# Side-chain replacements in a minibinder against a Listeria HNH endonuclease

The surface that the binder covers on this HNH endonuclease from Listeria spans helices, strands and loops. It is largely polar and rich in lysine and arginine, with an exposed phenylalanine on one helix. The binder is a helical protein of 86 residues. All structures and changes in binding described here come from computation, and none has been observed in an experiment.

Target sequence: MEANLKNNDVYKVNKGKEHIGTLKKQEVRLPDVYEQPVNYTKRDRVEFNNLRKDFDNGIRKKFLKSLAADNGLVATFEKVGLSAQDIKKMEAGKVPTGYQVHHKLPLDDGGTNDFKNLVLIKNDPFHKVLTNTQKTLTKDLNVGETVKLEWPIPDGSIYPKK

Starting binder: QDINENADYYADLLRQFGAKYGGPYRAEFNRIAERVYDGDLDPDGRLAALARAVRLAIRVNPAALREHLEDYMDEDEMAEVFALAQ

Computed backbone of the complex, before any changes:
């Protein structure tokens, strides 16, 4: 039978209804964050720990360097206010202050370390709004349980885009 | 959510706490946050750096720390952060 959507398909953003999340019990609209169907299975702890080590020990740095080297992102850097110093930090594989490299579908939630699943995201408020939604979606699910969820996915490799 | 997933965010929150309440310890909060951002630490190292910041913040003013964090996280997340000080 035809398989349900695979986790690698979560990186294909369908530009439908934009996500509205919450922070401090207020609605927050996240432009360029779209809800996508995923087949959610909470990941095993051993597998998660190995993937997290891989990410922290090298992949995060490689992703940041790849962004800094991408000439197609220069206009985006200017729009979002990443300074020349921030870009130099990224060239060195370091996270700019106030940002993080976020997994669009977190490793604990079945995601991968593929660059398509990574985004440089501003922490406040955008990352927190996303994680609040993700927590709400998964709070009652058990390890090994597979369900279909509408997951908020930031479009692109840097968020916000402007 | 795993606390490792939010380590950079929590480091930023503790840097902000240091700016508001840290007094003579503001620079130490900044240094710890930069260690987390540096990217040379494995997951245990990132949590250890974050734990250092949490212990320092508790030493400075635990009530102010709780009040600062309440705007950004729920009670179970706050419990995870405070548990780092153990």
């Amino acid at each position: 039978m035809e398989a349900n959507l695979k986790n690698n398909d979560v990186y294909k953003v369908n530009k439908g209804k934009e996500h509205i999340g919450t922070l401090k019990k207020q609605e927050v609209r996240l432009p360029d964050v779209y809800e996508q169907p995923v087949n959610y299975t909470k990941r095993d702890r051993v597998e998660f720990n190995n993937l997290r080590k891989d990410f922290d020990n090298g992949i995060r740095k490689k992703f940041l360097k790849s962004l800094a080297a991408d000439n197609g992102l220069v206009a985006t850097f200017e729009k979002v206010g990443l300074s020349a110093q921030d870009i130099k930090k990224m060239e060195a594989g370091k996270v700019p202050t106030g940002y993080q490299v976020h997994h669009k579908l977190p490793l604990d939630d079945g995601g991968t370390n593929d660059f398509k699943n990574l985004v440089l995201i501003k922490n406040d408020p955008f990352h927190k709004v996303l994680t609040n939604t993700q927590k709400t979606l998964t709070k009652d699910l058990n390890v090994g349980e597979t369900v279909k969820l509408e997951w908020p996915i930031p479009d692109g490799s840097i968020y916000p885009k402007k | 959510q795993d606390i490792n997933e939010n380590a950079d965010y929590y480091a930023d929150l503790l840097r902000q706490f240091g700016a508001k309440y840290g007094g003579p310890y503001r620079a130490e909060f900044n240094r710890i946050a930069e260690r987390v951002y540096d990217g040379d630490l494995d997951p245990d190292g990132r949590l250890a750096a974050l734990a250092r910041a949490v212990r320092l913040a508790i030493r400075v003013n635990p009530a102010a720390l709780r009040e600062h964090l309440e705007d950004y996280m729920d009670e179970d997340e706050m419990a995870e952060v405070f548990a780092l000080a153990q």

In the starting model, the binder's Asp2 rests on the target's Phe48, while Asp8, Tyr9 and Arg15 of helix 1 lie against the target's Gln100, Asn123, Lys128 and Thr97. Binder Tyr37 in helix 2 forms a backbone hydrogen bond with target Val95, and binder Pro43 in helix 3 sits against target Arg52, Lys53 and Asp56. The binder's Glu34, Asp40, Asp74 and Glu77 pair with target lysines. Each round modifies the best design so far, called the parent, and is compared with it.

## 1. Tyr9Asn

In this binder, Tyr9Asn is predicted to leave binding essentially unaltered. The tyrosine in helix 1 lies against the target's Asn123 and Lys128, whereas the smaller amide hydrogen-bonds to Gln100, His127 and Thr131. The binder's Asp12 and Leu13 take over the vacated contacts, although salt bridges to the target's Lys89 and Lys135 lapse. Polar bonding apparently compensates for the ring without surpassing it, and the parent is kept.

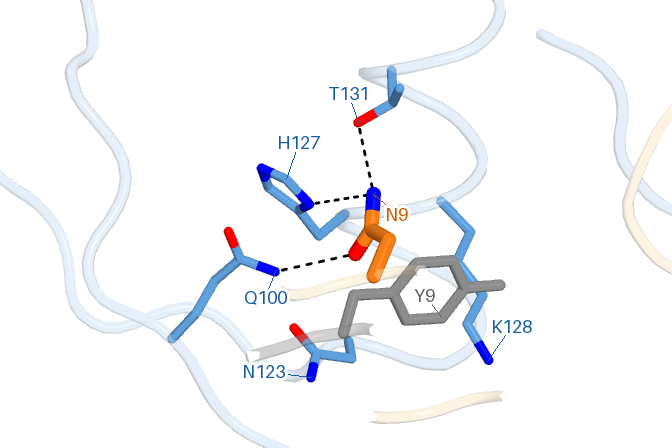
Tyr9Asn beside the target's Gln100, Asn123, His127, Lys128 and Thr131, with the old side chain in gray, the new one in orange and target residues in blue. Throughout, dashed lines are the polar contacts of just the one model drawn; the discussion ignores those that don't recur across predictions.

## 2. Arg15Glu

Following Arg15Glu, the complex is predicted to be less stable. The arginine in helix 1 lies against the target's Thr97, but the variant cannot be placed reliably, so its contacts are unknown. Shortening the side chain may remove that packing, and reversing its charge may disturb an already acidic binder. Arg15 stays.

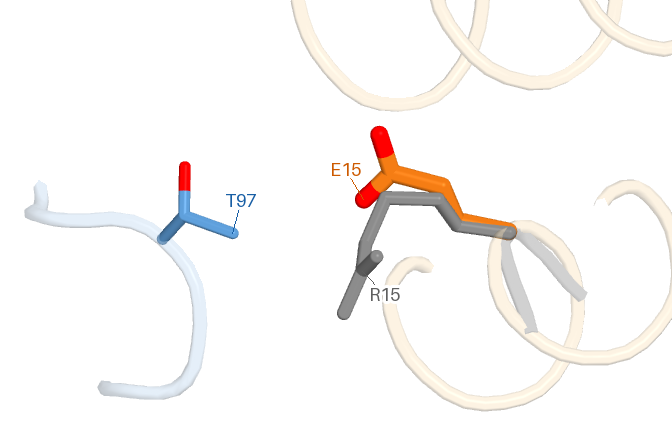
Arg15Glu near the target's Thr97, with the variant superimposed on the parent's pose.

## 3. Leu41Lys

In the Leu41Lys variant, the modelled interaction is preserved. This loop leucine only grazes the target's Asp56, and the lysine finds no lasting partner despite the nearby opposite charge. The binder's Glu34 and Asp38 pick up the target's Lys94, while the Pro43 contact with target Asp56 and the Glu77 bridge to target Lys135 drop out. The position seems peripheral, and the lysine is not adopted.

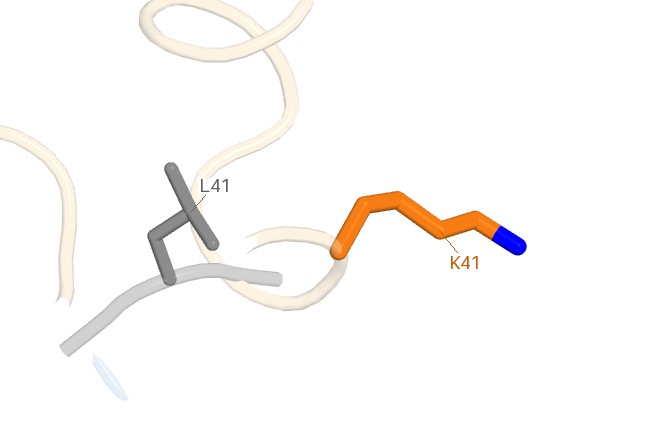
Leu41Lys, with the old binder superimposed on the new pose and no target residue close enough to be drawn.

## 4. Glu34Gln and Pro43Ser

Carrying Glu34Gln and Pro43Ser, the binder is expected to bind much like the parent. The neutral glutamine in helix 2 gives up the salt bridge to the target's Lys89. In helix 3, serine exchanges the proline's packing against Arg52, Lys53 and Asp56 for a hydrogen bond to Asp56, and elsewhere binder Tyr72 gains a hydrogen bond to target Lys24. Gains and losses may offset each other, and neither replacement is retained.

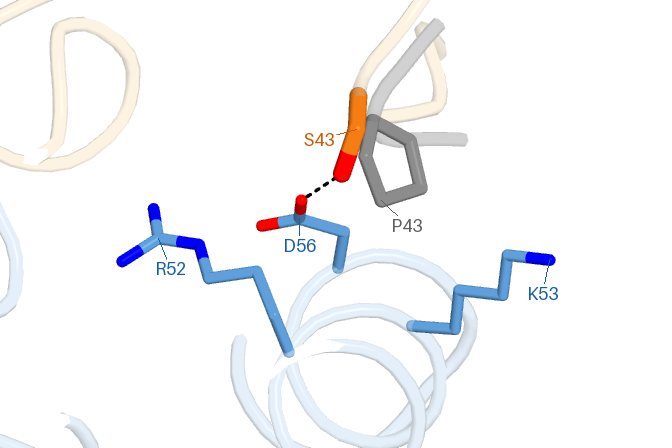
Pro43Ser beside the target's Arg52, Lys53 and Asp56.

## 5. Asp12Glu and Arg46Phe

The predicted effect of Asp12Glu with Arg46Phe is weaker binding. In the parent, Asp12 in helix 1 brushes the target's Gly98 and Asn123, and Arg46 in helix 3 sits near the like-charged target Arg60. Removing that repulsion might seem helpful, but the variant has no dependable pose. A phenyl ring may suit this charged patch poorly, or the longer acid may crowd its neighbours; the pairing leaves the cause open. Both are discarded.

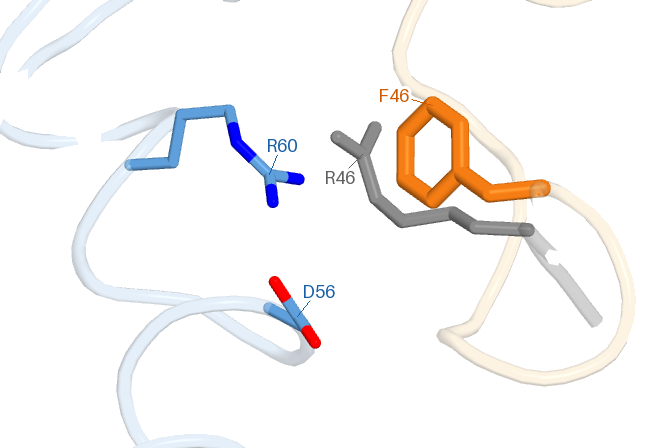
Arg46Phe beside the target's Asp56 and Arg60.

## 6. Pro43Val

Pro43Val registers no clear change in predicted affinity. Where the proline nestles against the target's Arg52, Lys53 and Asp56, the branched valine only skims Arg52 and Asp56. Close packing here therefore appears to contribute little, and the parent stands.

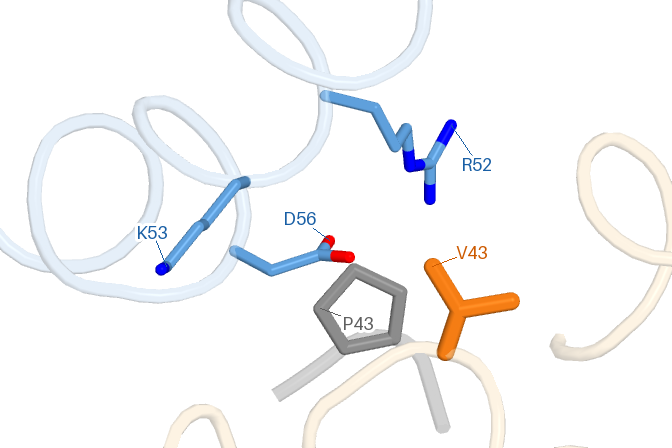
Pro43Val beside the target's Arg52, Lys53 and Asp56.

## 7. Leu41Phe

In this binder, Leu41Phe makes little difference to computed binding. The ring loses the leucine's glancing contact with the target's Asp56 and finds no substitute. Binder Asp38 and Tyr72 settle against target Lys94 and Lys24, while binder Pro43 leaves Asp56. Since neither a charge nor a ring engages the target from this loop position, it probably lies outside the useful interface. Leu41 remains.

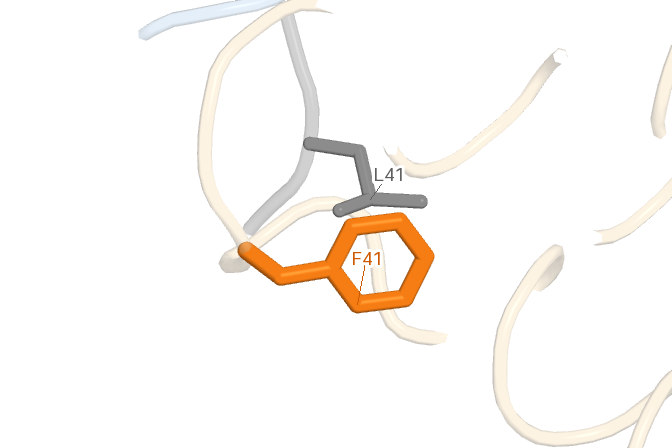
Leu41Phe, with no target residue close enough to be drawn.

## 8. Tyr37Leu and Pro43Ser

Following Tyr37Leu and Pro43Ser, the modelled complex is about equally stable. Leucine in helix 2 loses both the packing on the target's Thr97 and the backbone hydrogen bond to Val95, keeping only faint contact with Lys94, Val95 and Tyr99. Ser43 again hydrogen-bonds to target Asp56, and the binder's Glu34 and Glu77 release Lys89 and Lys135. The contacts do not explain why so many losses cost so little. The parent is unchanged.

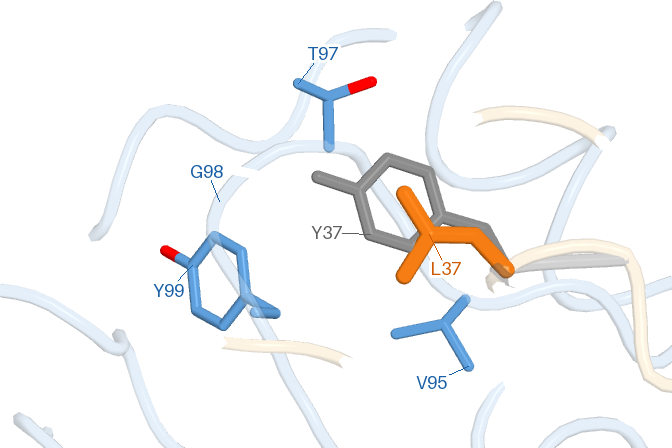
Tyr37Leu beside the target's Val95, Thr97, Gly98 and Tyr99.

## 9. Pro43Asn and Asp71Glu

In the variant with Pro43Asn and Asp71Glu, the predicted interaction is maintained. Asn43 makes only light contact with the target's Arg52 and Asp56, and the longer acid in helix 4 loosens the aspartate's contact with target Lys24. Meanwhile, binder Asn4 gains a hydrogen bond to target Arg52 involving the backbone, and binder Tyr37 leans on target Val95. Both replaced positions appear tolerant, and neither change is kept.

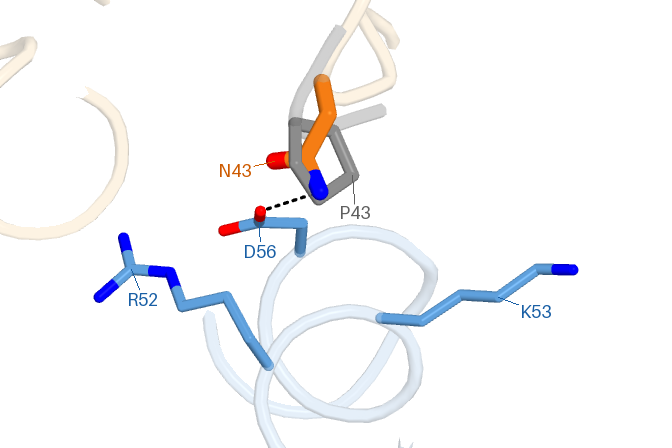
Pro43Asn beside the target's Arg52, Lys53 and Asp56.

## 10. Tyr9Trp

Carrying Tyr9Trp, the binder is predicted to bind about as well as the parent. The indole rests on the same target residues as the tyrosine, Asn123 and Lys128. Binder Glu5 gains packing on target Phe48 and Arg52, while binder Pro43 slips from Asp56. With asparagine also tolerated, this polar patch seems indifferent to side-chain size, and Tyr9 stays.

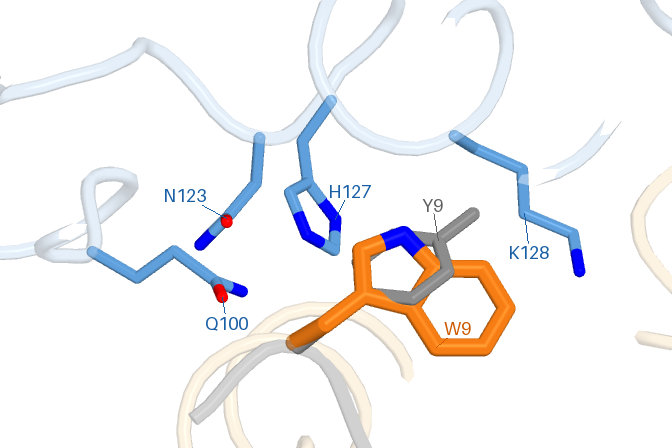
Tyr9Trp beside the target's Gln100, Asn123, His127 and Lys128.

## 11. Asn4Tyr

The expected effect of Asn4Tyr is stronger binding. The asparagine, early in helix 1, scarcely reaches the target's Arg52, whereas the tyrosine packs against both Arg52 and Phe48. An aromatic ring plausibly suits this site because it can cover exposed phenylalanine surface while lying along the arginine's flat, charged end. This variant becomes the parent.

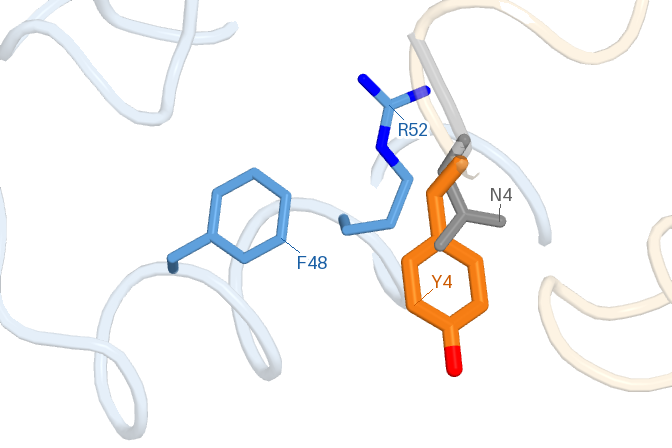
Asn4Tyr beside the target's Phe48 and Arg52.

## 12. Ala27Arg

Ala27Arg registers a rise in predicted affinity. Neither side chain at this helix 2 position holds a persistent contact with the target, so the interface offers no direct explanation. The arginine may stabilize the acidic binder's own fold, although that is conjecture. It is carried forward with Tyr4.

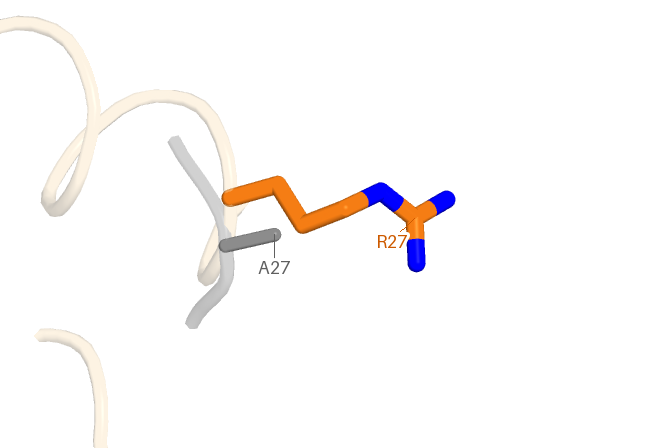
Ala27Arg, with no target residue close enough to be drawn.

## 13. Asp8Ile and Asp12Asn

In this binder, Asp8Ile with Asp12Asn sharply reduces predicted binding. The local contacts in helix 1 change little: isoleucine still rests on the target's Gln100, and asparagine still brushes Gly98 and Asn123, though no longer Thr97. Farther away, binder Tyr4 loses target Phe48 and Arg52, and binder Tyr37 loses its backbone bond to target Val95. Removing both negative charges beside a basic surface may shift the binder, but neither replacement can be blamed individually. Both aspartates are retained.

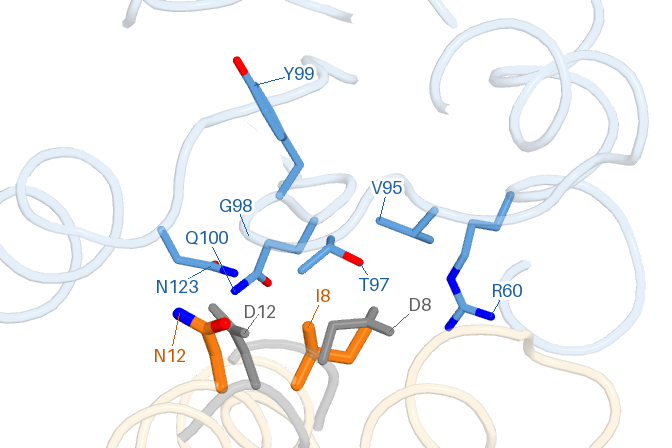
Asp8Ile and Asp12Asn beside target residues including Thr97, Gly98, Gln100 and Asn123.

## 14. Met78Ala

Following Met78Ala, the complex is computed to be far less stable. Neither residue at this helix 5 position makes sustained contact with the target. Methionine may support the binder's own packing, so that truncating it unsettles the helix presenting Glu77 to the target's Lys128 and Lys135, although the contacts show no such change. Met78 is kept.

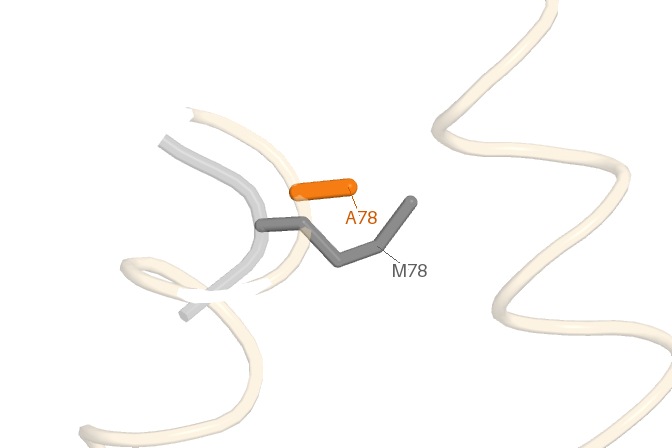
Met78Ala, with no target residue close enough to be drawn.

## 15. Ala7Ile and Ala19Arg

In the variant with Ala7Ile and Ala19Arg, the modelled interaction is strengthened. Neither helix 1 position engages the target consistently, before or after. Binder Asp38 gains packing on target Lys94, but that contact also appears in rounds 3 and 7 without net benefit. An indirect effect on the binder's structure is possible, and the credit cannot be divided. Both replacements are adopted.

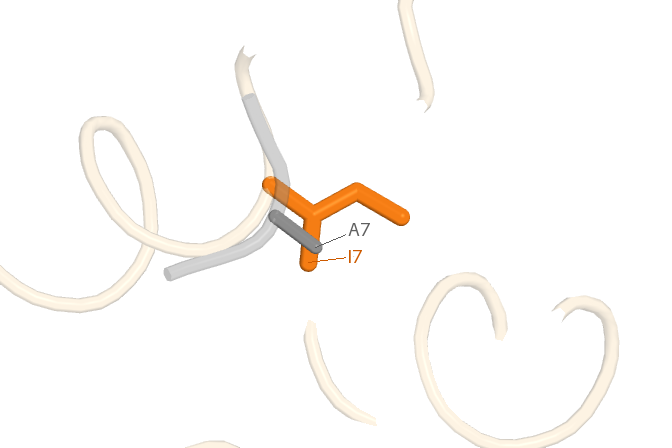
Ala7Ile, with no target residue close enough to be drawn.

## The resulting design

The best design combines Asn4Tyr, Ala7Ile, Ala19Arg and Ala27Arg. It is predicted to bind far better than the starting binder, and its interface is modelled with confidence.

Final binder: QDIYENIDYYADLLRQFGRKYGGPYRREFNRIAERVYDGDLDPDGRLAALARAVRLAIRVNPAALREHLEDYMDEDEMAEVFALAQ

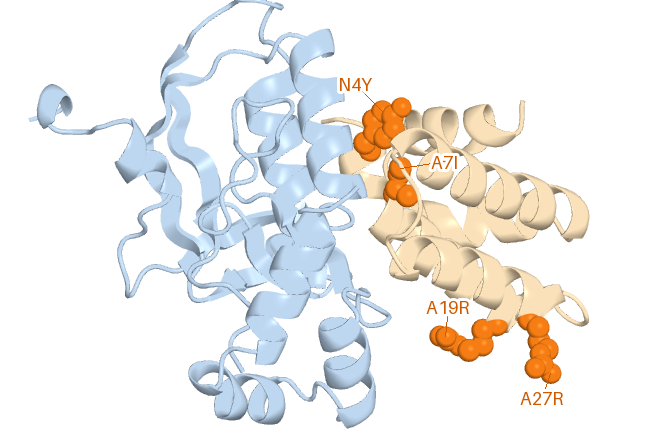
The final complex, with the target in pale blue, the binder in pale orange and side chains that differ from the start as orange spheres.

## What the target asks of a binder

The predictions favor an aromatic side chain at binder position 4, against the target's Phe48 and Arg52. Polar contacts surround it in the final model, where binder Asp2 pairs with target Arg45 and binder Glu5 with target Arg52 and His102. Along helix 1, the predictions favor keeping Arg15 against target Thr97 and the aspartate pair at positions 8 and 12.

The binder's acidic residues at 34, 38, 40, 74 and 77 complement the target's lysines, although several of these bridges lapse at no evident net cost. Binder positions 9, 41 and 43 accept varied side chains without predicted gain, and position 37 tolerates leucine alongside Ser43. Away from the interface, the predictions favor Met78, Arg27 and the combination of Ile7 with Arg19. They argue against an acid at position 15, truncation of Met78, neutralizing Asp8 and Asp12 together, and combining Glu12 with Phe46.